Nanobody variants against Erythrobacter MASP

Target, MASP from Erythrobacter (possibly one domain of the protein): MKTFMIATGLALASLAAPQVAFAQDQQGSAGIIVSGEFQKNWDRGNQLEAEGLSDLQKAQRDLVKHSAAVVNAQDLRDTSLSRAENAQAAFQSLAARPFVGDAEEARDWAKQAERLSSDWEKFSERSEKGARDLEKAQDRQNDAQDAVQKAEAKIEEGRALKAEAERASRRQARI

Starting binder, a nanobody of 113 residues: QVQLQESGGGLVQPGGSLRLSCAASGTLASIKFLGWYRQAPGKERELVASIINSGYAAYAESVEGRFTISRDNVKNTLYLQMNSLKPEDTAMYYCRDINSTSWGQGTQVTVSS

This is the structural model for those sequences.
Amino acid sequence: MKTFMIATGLALASLAAPQVAFAQDQQGSAGIIVSGEFQKNWDRGNQLEAEGLSDLQKAQRDLVKHSAAVVNAQDLRDTSLSRAENAQAAFQSLAARPFVGDAEEARDWAKQAERLSSDWEKFSERSEKGARDLEKAQDRQNDAQDAVQKAEAKIEEGRALKAEAERASRRQARI
Amino acid sequence: QVQLQESGGGLVQPGGSLRLSCAASGTLASIKFLGWYRQAPGKERELVASIINSGYAAYAESVEGRFTISRDNVKNTLYLQMNSLKPEDTAMYYCRDINSTSWGQGTQVTVSS
Repeated sequence: MKTFMIATGLALASLAAPQVAFAQDQQGSAGIIVSGEFQKNWDRGNQLEAEGLSDLQKAQRDLVKHSAAVVNAQDLRDTSLSRAENAQAAFQSLAARPFVGDAEEARDWAKQAERLSSDWEKFSERSEKGARDLEKAQDRQNDAQDAVQKAEAKIEEGRALKAEAERASRRQARI
Repeated sequence: QVQLQESGGGLVQPGGSLRLSCAASGTLASIKFLGWYRQAPGKERELVASIINSGYAAYAESVEGRFTISRDNVKNTLYLQMNSLKPEDTAMYYCRDINSTSWGQGTQVTVSS
């Protein structure tokens, strides 16, 4: 009547998956009903693998994004810290020098001191922002790495379920 | 501490191809997350491609479909195959462990219009 021997790549009677045309009653070897019992487990494994592969691609894209954010935050923190330290050193050098001059020269000295202290404050604030951004980006990068590992485990679990269902179906058909 | 060194950059016409190499001094397979970064003049560095030990790769949208990252653990080398190059791909290219805190010298890629 019907025979369910369409091997879509695996069966040589061990093909899993629906090996059924809708116009055709699905019957296998002695294990067709038993194969139906294992079909649910195989379908579960296949779904898990597909979900894990999708999760993996998303997690790797997140890793790309947050790894870039880590680099940018490190650059902001470190370059701003260097600029703040340079401005601090210049201000301290200026402040250590005895002022000698007229009122116009005193005003010029004060303008330079104000500029250097303003730069020192500005770059210190940027460095602190860089440090906060870095902490956040590192946390998100770690989360993305964990998501990669979790997705890989899901893929492996799905593949193991498929393999077990295939093996169990073959064992029962041997009777 | 695996040291990585970039090579294979050069001058190429738009639409051309280049293959960058990243030679490792230690065991490349010990690095779980590898990537290629690039920095164009006056711009921030960006990660353009990453690959994990299992071989799955991810790409920035600007290069997806044109660039291919791969690794050869026998030769201890990470590769970036760059096809259909555009002037906006002009940059210094770096390979590294994504978790690293340091940068190599990079290799310059110039796509002249």

The site is a helical surface spanning target residues L56 to D75 and Q141 to R159. Nonpolar L56, L63, V64, V71 and V148 lie among glutamines and charged side chains. Residues are numbered sequentially along each chain, not by an antibody scheme. All structures and binding outcomes here come from computational prediction, not from measurement.

In the starting complex, binder F33 in CDR1 rests against target L63, Q145 and V148, and binder K32 forms a salt bridge with target E152. CDR2 meets target L56, Q60, V148 and E152, CDR3 reaches L63 and Q145, and the framework covers V64, V71 and N72. Every mutation is in the binder, and each variant is built on and compared with the working design, the best one so far.

1. S50T, in CDR2, is predicted to be beneficial. Serine only grazes target Q60 and V64, and threonine keeps these light contacts while also brushing L63. Elsewhere, binder Y56 gains packing against target I155. Threonine retains the hydroxyl and adds a methyl group, which plausibly suits the nonpolar L63 and V64, though the contact remains faint. S50T enters the working design.

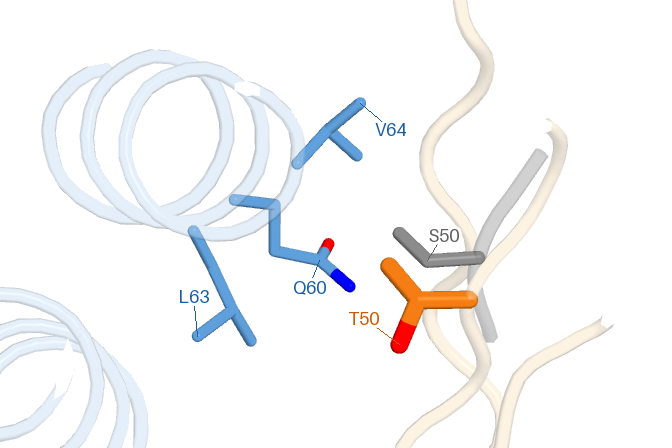
S50T near target Q60, L63 and V64, with the old side chain in gray, the new one in orange and target residues in blue. These views use one predicted model apiece and draw its polar contacts as dashes; the description keeps to bonds found in a majority of the models.

2. With F33S, in CDR1, predicted affinity decreases sharply. Phenylalanine lies across target L63, Q145 and V148, bridging the two stretches of the site. The model cannot place the serine variant reliably, so there are no new contacts to compare. A small polar side chain probably leaves bare the surface that the ring covers. F33 stays.

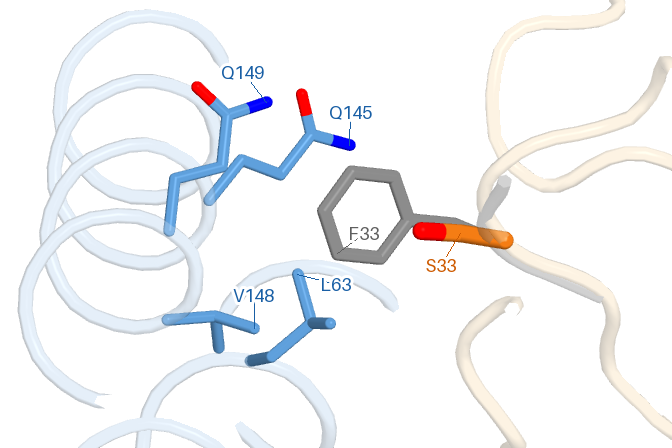
F33S laid onto the earlier design's pose, with target L63, Q145, V148 and Q149.

3. For L34V, also in CDR1, the predicted effect is positive. Neither leucine nor valine makes lasting contact with the target, and a salt bridge between binder E64 and target R61 disappears, so the contacts do not explain the gain. This position usually points into the nanobody core, where a smaller, beta-branched residue might alter how the loop carrying F33 sits. L34V is carried forward.

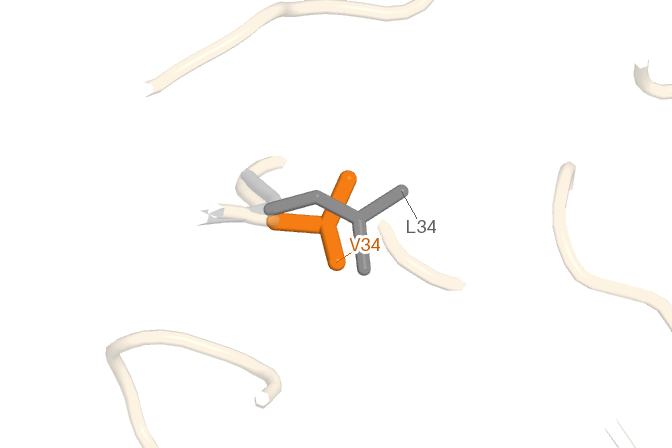
L34V, with no target residue close enough to be drawn.

4. S54G, in CDR2, is predicted to diminish binding. The serine hydrogen-bonds to target E152, whereas glycine has no hydroxyl to offer and only skims that residue. Binder E44 also loses its packing against target N72. The missing bond to the carboxylate is a likely cost in this pose, and glycine may loosen the loop as well. The working design keeps S54.

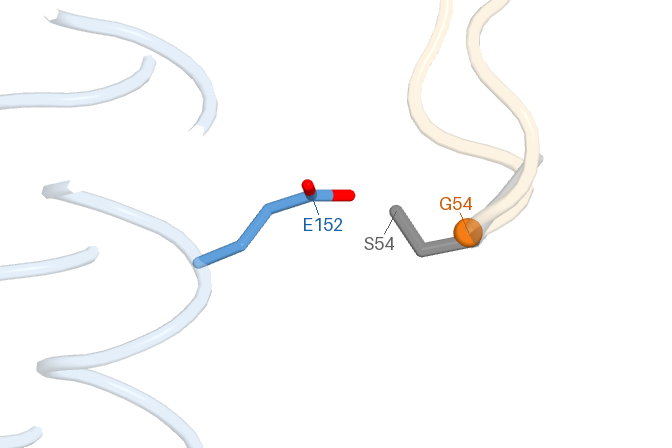
S54G beside target E152, with the old binder laid onto the new pose.

5. F33L/I52W makes the nanobody much less likely to bind, by the model. In the working design, F33 covers target L63, Q145 and V148, while I52 in CDR2 sits against V148 and E152. The variant has no dependable docked arrangement. Leucine removes the flat ring and tryptophan may crowd the neighbouring helix, but this pair cannot show which matters more. Neither mutation is kept.

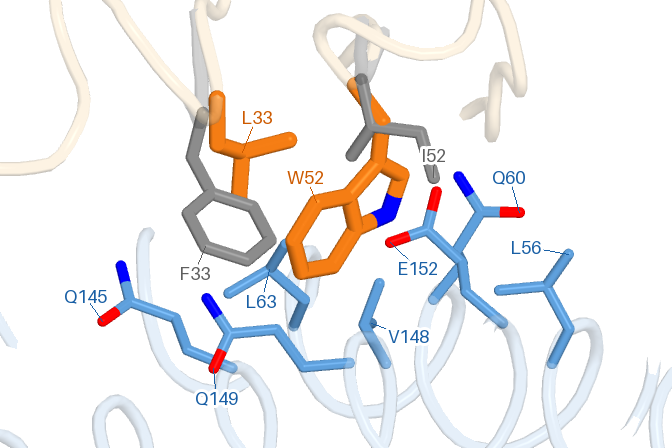
F33L/I52W laid onto the earlier design's pose, with target L56, Q60, L63, Q145, V148, Q149 and E152.

6. Predicted affinity increases greatly with A58G, in CDR2. Alanine presses against target Q60, while glycine makes only glancing contact with Q60 and V64, and the nanobody shifts on the target. Binder F33 now also packs against target Q149, and binder R45 gains a backbone hydrogen bond to target N72. Binder Y56 exchanges its contact with target L53 for one with E152. One reading is that the alanine methyl acts as a wedge, and removing it lets the rest of the interface settle. A58G joins the working design.

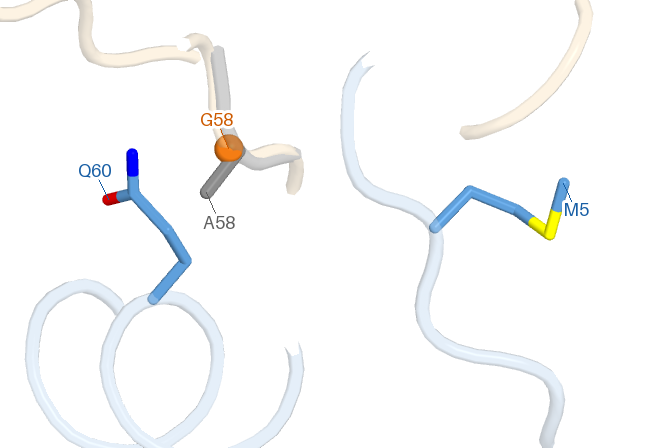
A58G with target M5 and Q60, the old binder laid onto the new pose.

7. F33L/I98L is predicted to be strongly deleterious. Before the change, F33 touches target L63, Q145, V148 and Q149, and I98 in CDR3 makes a backbone hydrogen bond to target Q141. Afterwards, the model finds no convincing placement. Every variant so far that removes the F33 ring behaves this way, which casts suspicion on F33L, although the two mutations are not separated here. The working design is unchanged.

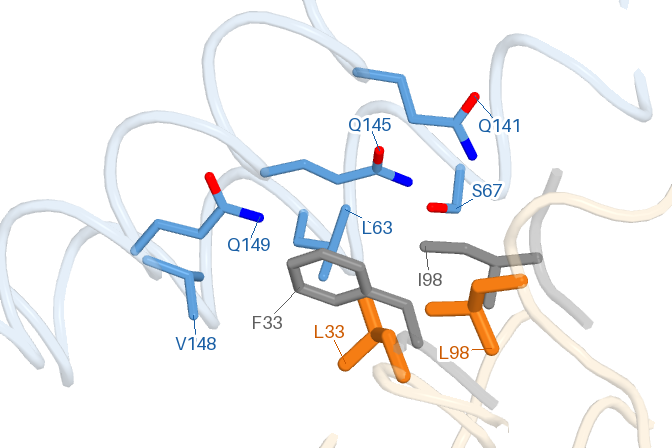
F33L/I98L with target L63, S67, Q141, Q145, V148 and Q149.

8. I52T/I98L is predicted to boost binding. In CDR2, I52 leans on target V148, whereas T52 packs against E152 and hydrogen-bonds to it. In CDR3, L98 preserves the backbone bond to target Q141 and adds packing against L63 and S67. The pose shifts, and binder S54 loses its hydrogen bond to E152, so threonine appears to take over as the partner of that carboxylate. Leucine branches farther from the backbone than isoleucine, which may help it reach the helix. Either mutation or both could account for the gain, and both are carried forward.

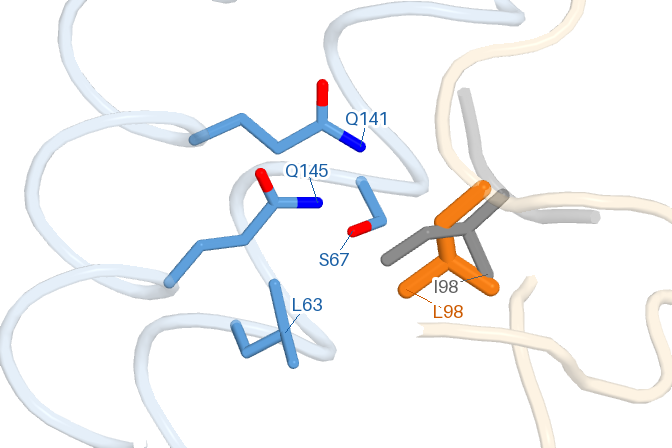
I98L with target L63, S67, Q141 and Q145.

9. S54A is predicted to be neutral. Serine now makes only marginal contact with target E152, as does alanine. A backbone hydrogen bond from binder A57 to target Q60 drops out at no evident cost. The contrast with variant 4 suggests that the S54 hydroxyl is dispensable once T52 bonds to E152, though alanine also restrains the backbone more than glycine does. S54 remains.

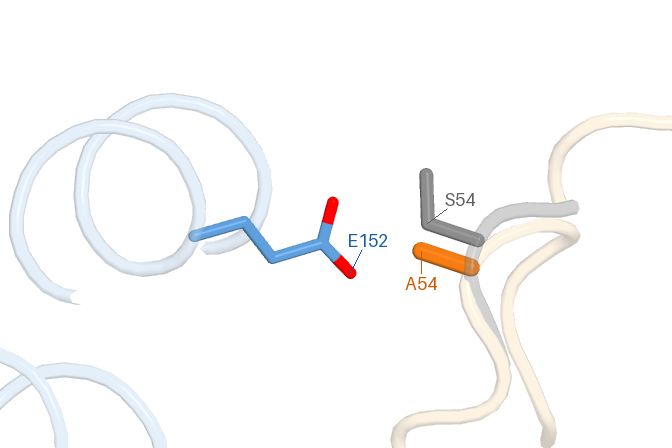
S54A beside target E152.

10. The predicted effect of L98Y/S100W, both in CDR3, is strongly negative. L98 fits against target L63 and S67 and bonds through its backbone to Q141, while S100 lies just within reach of Q74. With the two aromatic residues, the model yields no trustworthy complex. Their bulk may exceed the room between loop and helices, but neither can be blamed alone. Both are discarded.

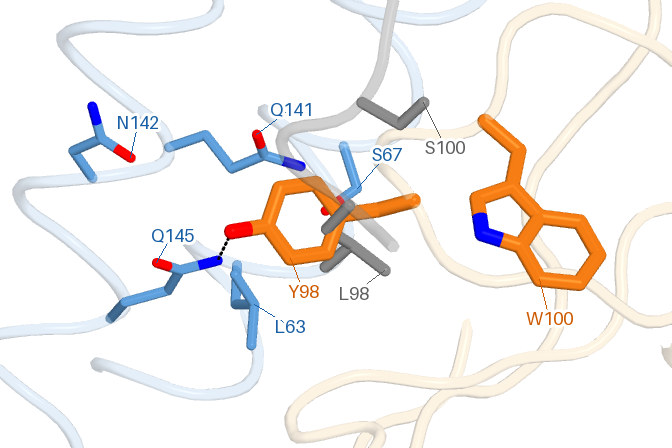
L98Y/S100W with target L63, S67, Q141, N142 and Q145.

11. With R96L, in CDR3, the nanobody is less likely to bind, by the model. Arginine hydrogen-bonds to target Q74, while the shorter, nonpolar leucine has no persistent target contact. Binder R45 also loses its salt bridge with target D75. Packing against target S67 passes from binder L98 to Y37 and L47. That new packing seems not to make up for the polar links lost at this end of the site, and R96 is retained.

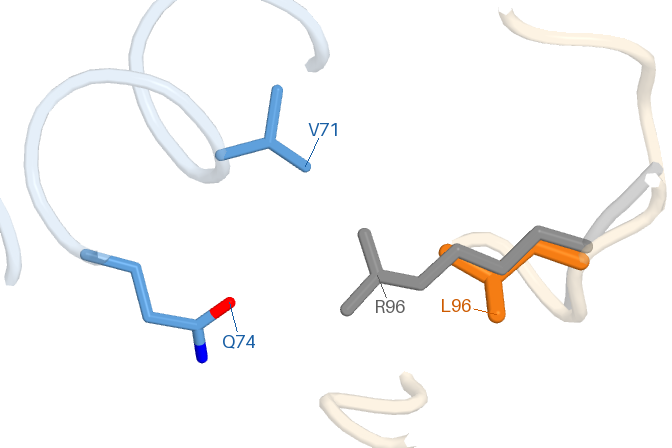
R96L near target V71 and Q74.

12. F33L on its own is predicted to diminish binding severely. The phenylalanine contacts with target L63, Q145, V148 and Q149 give way to a complex that the model cannot position with any certainty. Leucine is hydrophobic too, so the position appears to need the breadth or flat shape of the ring. This mutation could by itself account for variants 5 and 7, which leaves the effect of I52W unknown. F33 stays.

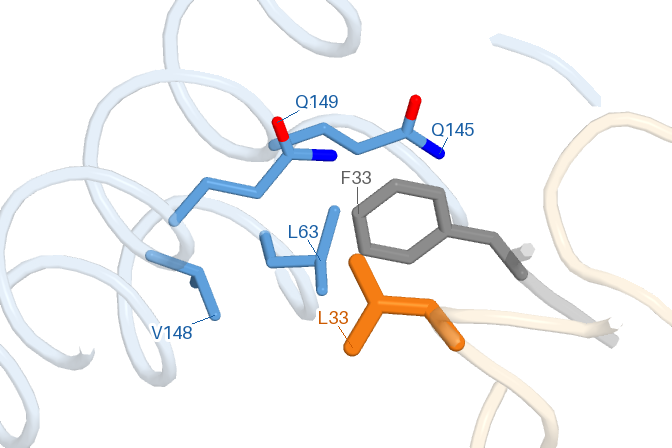
F33L with target L63, Q145, V148 and Q149.

13. Predicted affinity decreases with N99S, in CDR3. The asparagine hydrogen-bonds to target Q145, but serine holds no stable contact, probably because it is too short to reach. Binder L47 gains packing against target S67, and the backbone bond from binder A57 to target Q60 is lost. Variant 9 loses that same backbone bond without penalty, which points to the Q145 bond as the likelier cause. The working design keeps N99.

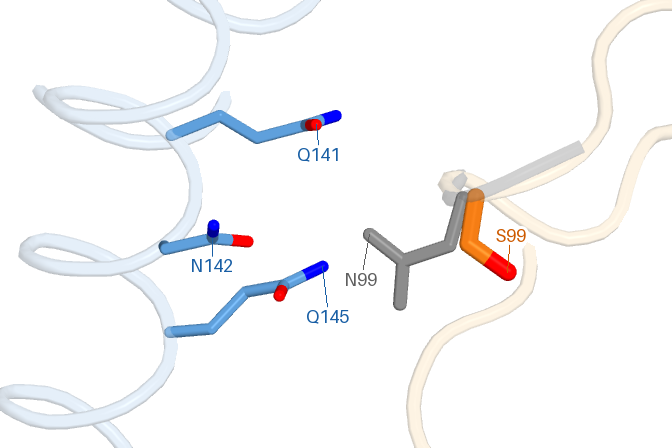
N99S near target Q141, N142 and Q145.

14. A57D, in CDR2, leaves predicted affinity about the same. Alanine and aspartate both hydrogen-bond to target Q60 through the backbone. The added carboxylate finds no target partner, consistent with a position where the main chain does the work. The mutation is not adopted.

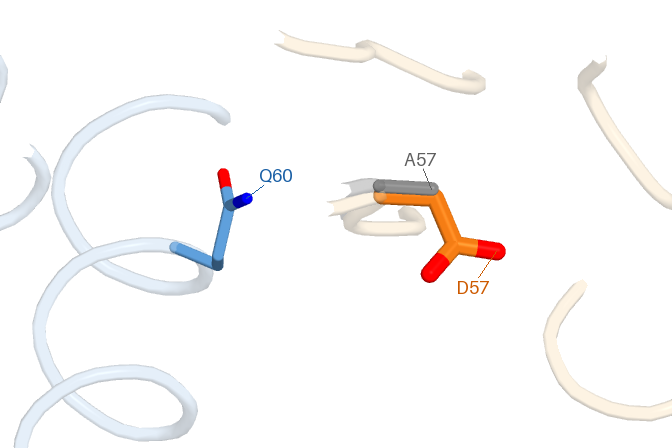
A57D beside target Q60.

15. For K32Q, in CDR1, the predicted effect is neutral. The lysine no longer has its starting salt bridge with target E152 and merely brushes Q149. Glutamine brushes Q149 and E152, and the backbone bond from binder A57 to target Q60 lapses again. With so little contact in this pose, the positive charge seems to contribute little. K32 remains.

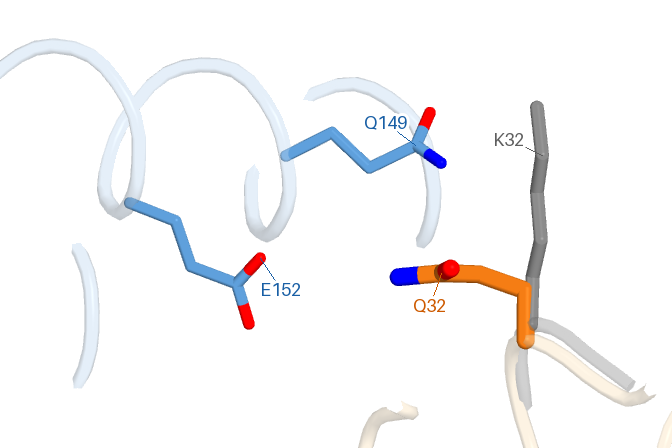
K32Q near target Q149 and E152.

The best design overall is variant 8, which carries L34V/S50T/I52T/A58G/I98L. The model places it on the target with confidence and rates it much more likely to bind than the starting nanobody.

Final sequence: QVQLQESGGGLVQPGGSLRLSCAASGTLASIKFVGWYRQAPGKERELVATITNSGYAGYAESVEGRFTISRDNVKNTLYLQMNSLKPEDTAMYYCRDLNSTSWGQGTQVTVSS

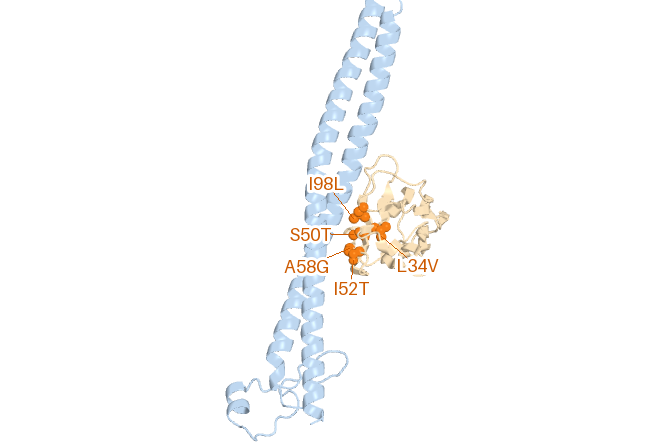
The whole final complex, with the target in pale blue, the binder in pale orange and the side chains that differ from the start as orange spheres.

Against this target, the predictions favor phenylalanine at binder position 33, spanning target L63, Q145, V148 and Q149. They also favor polar side chains long enough to meet the target's glutamines, with R96 reaching Q74 and N99 reaching Q145. Target E152 appears to want a hydroxyl partner, supplied first by S54 and finally by T52. That threonine is supported only together with L98, which packs against target L63 and S67.

Near target Q60 and V64, the model prefers glycine at binder position 58 and threonine at 50, while valine at 34 helps without steady contact. Binder Y56 packs against target L56 and E152 and hydrogen-bonds to Q60, E156 and R159. In the framework, L47 covers target V64, E44 meets N72, and Y37, R45 and W103 surround V71, with R45 also forming a salt bridge to D75. No variant tests Y56 or these framework residues.

In the final pose, Q32, A54 and D57 are each tolerated in the binder with no predicted gain. The predictions argue against serine or leucine at 33, leucine at 96, serine at 99, paired bulky aromatics at 98 and 100, and glycine at 54 while that position supplies the bond to target E152.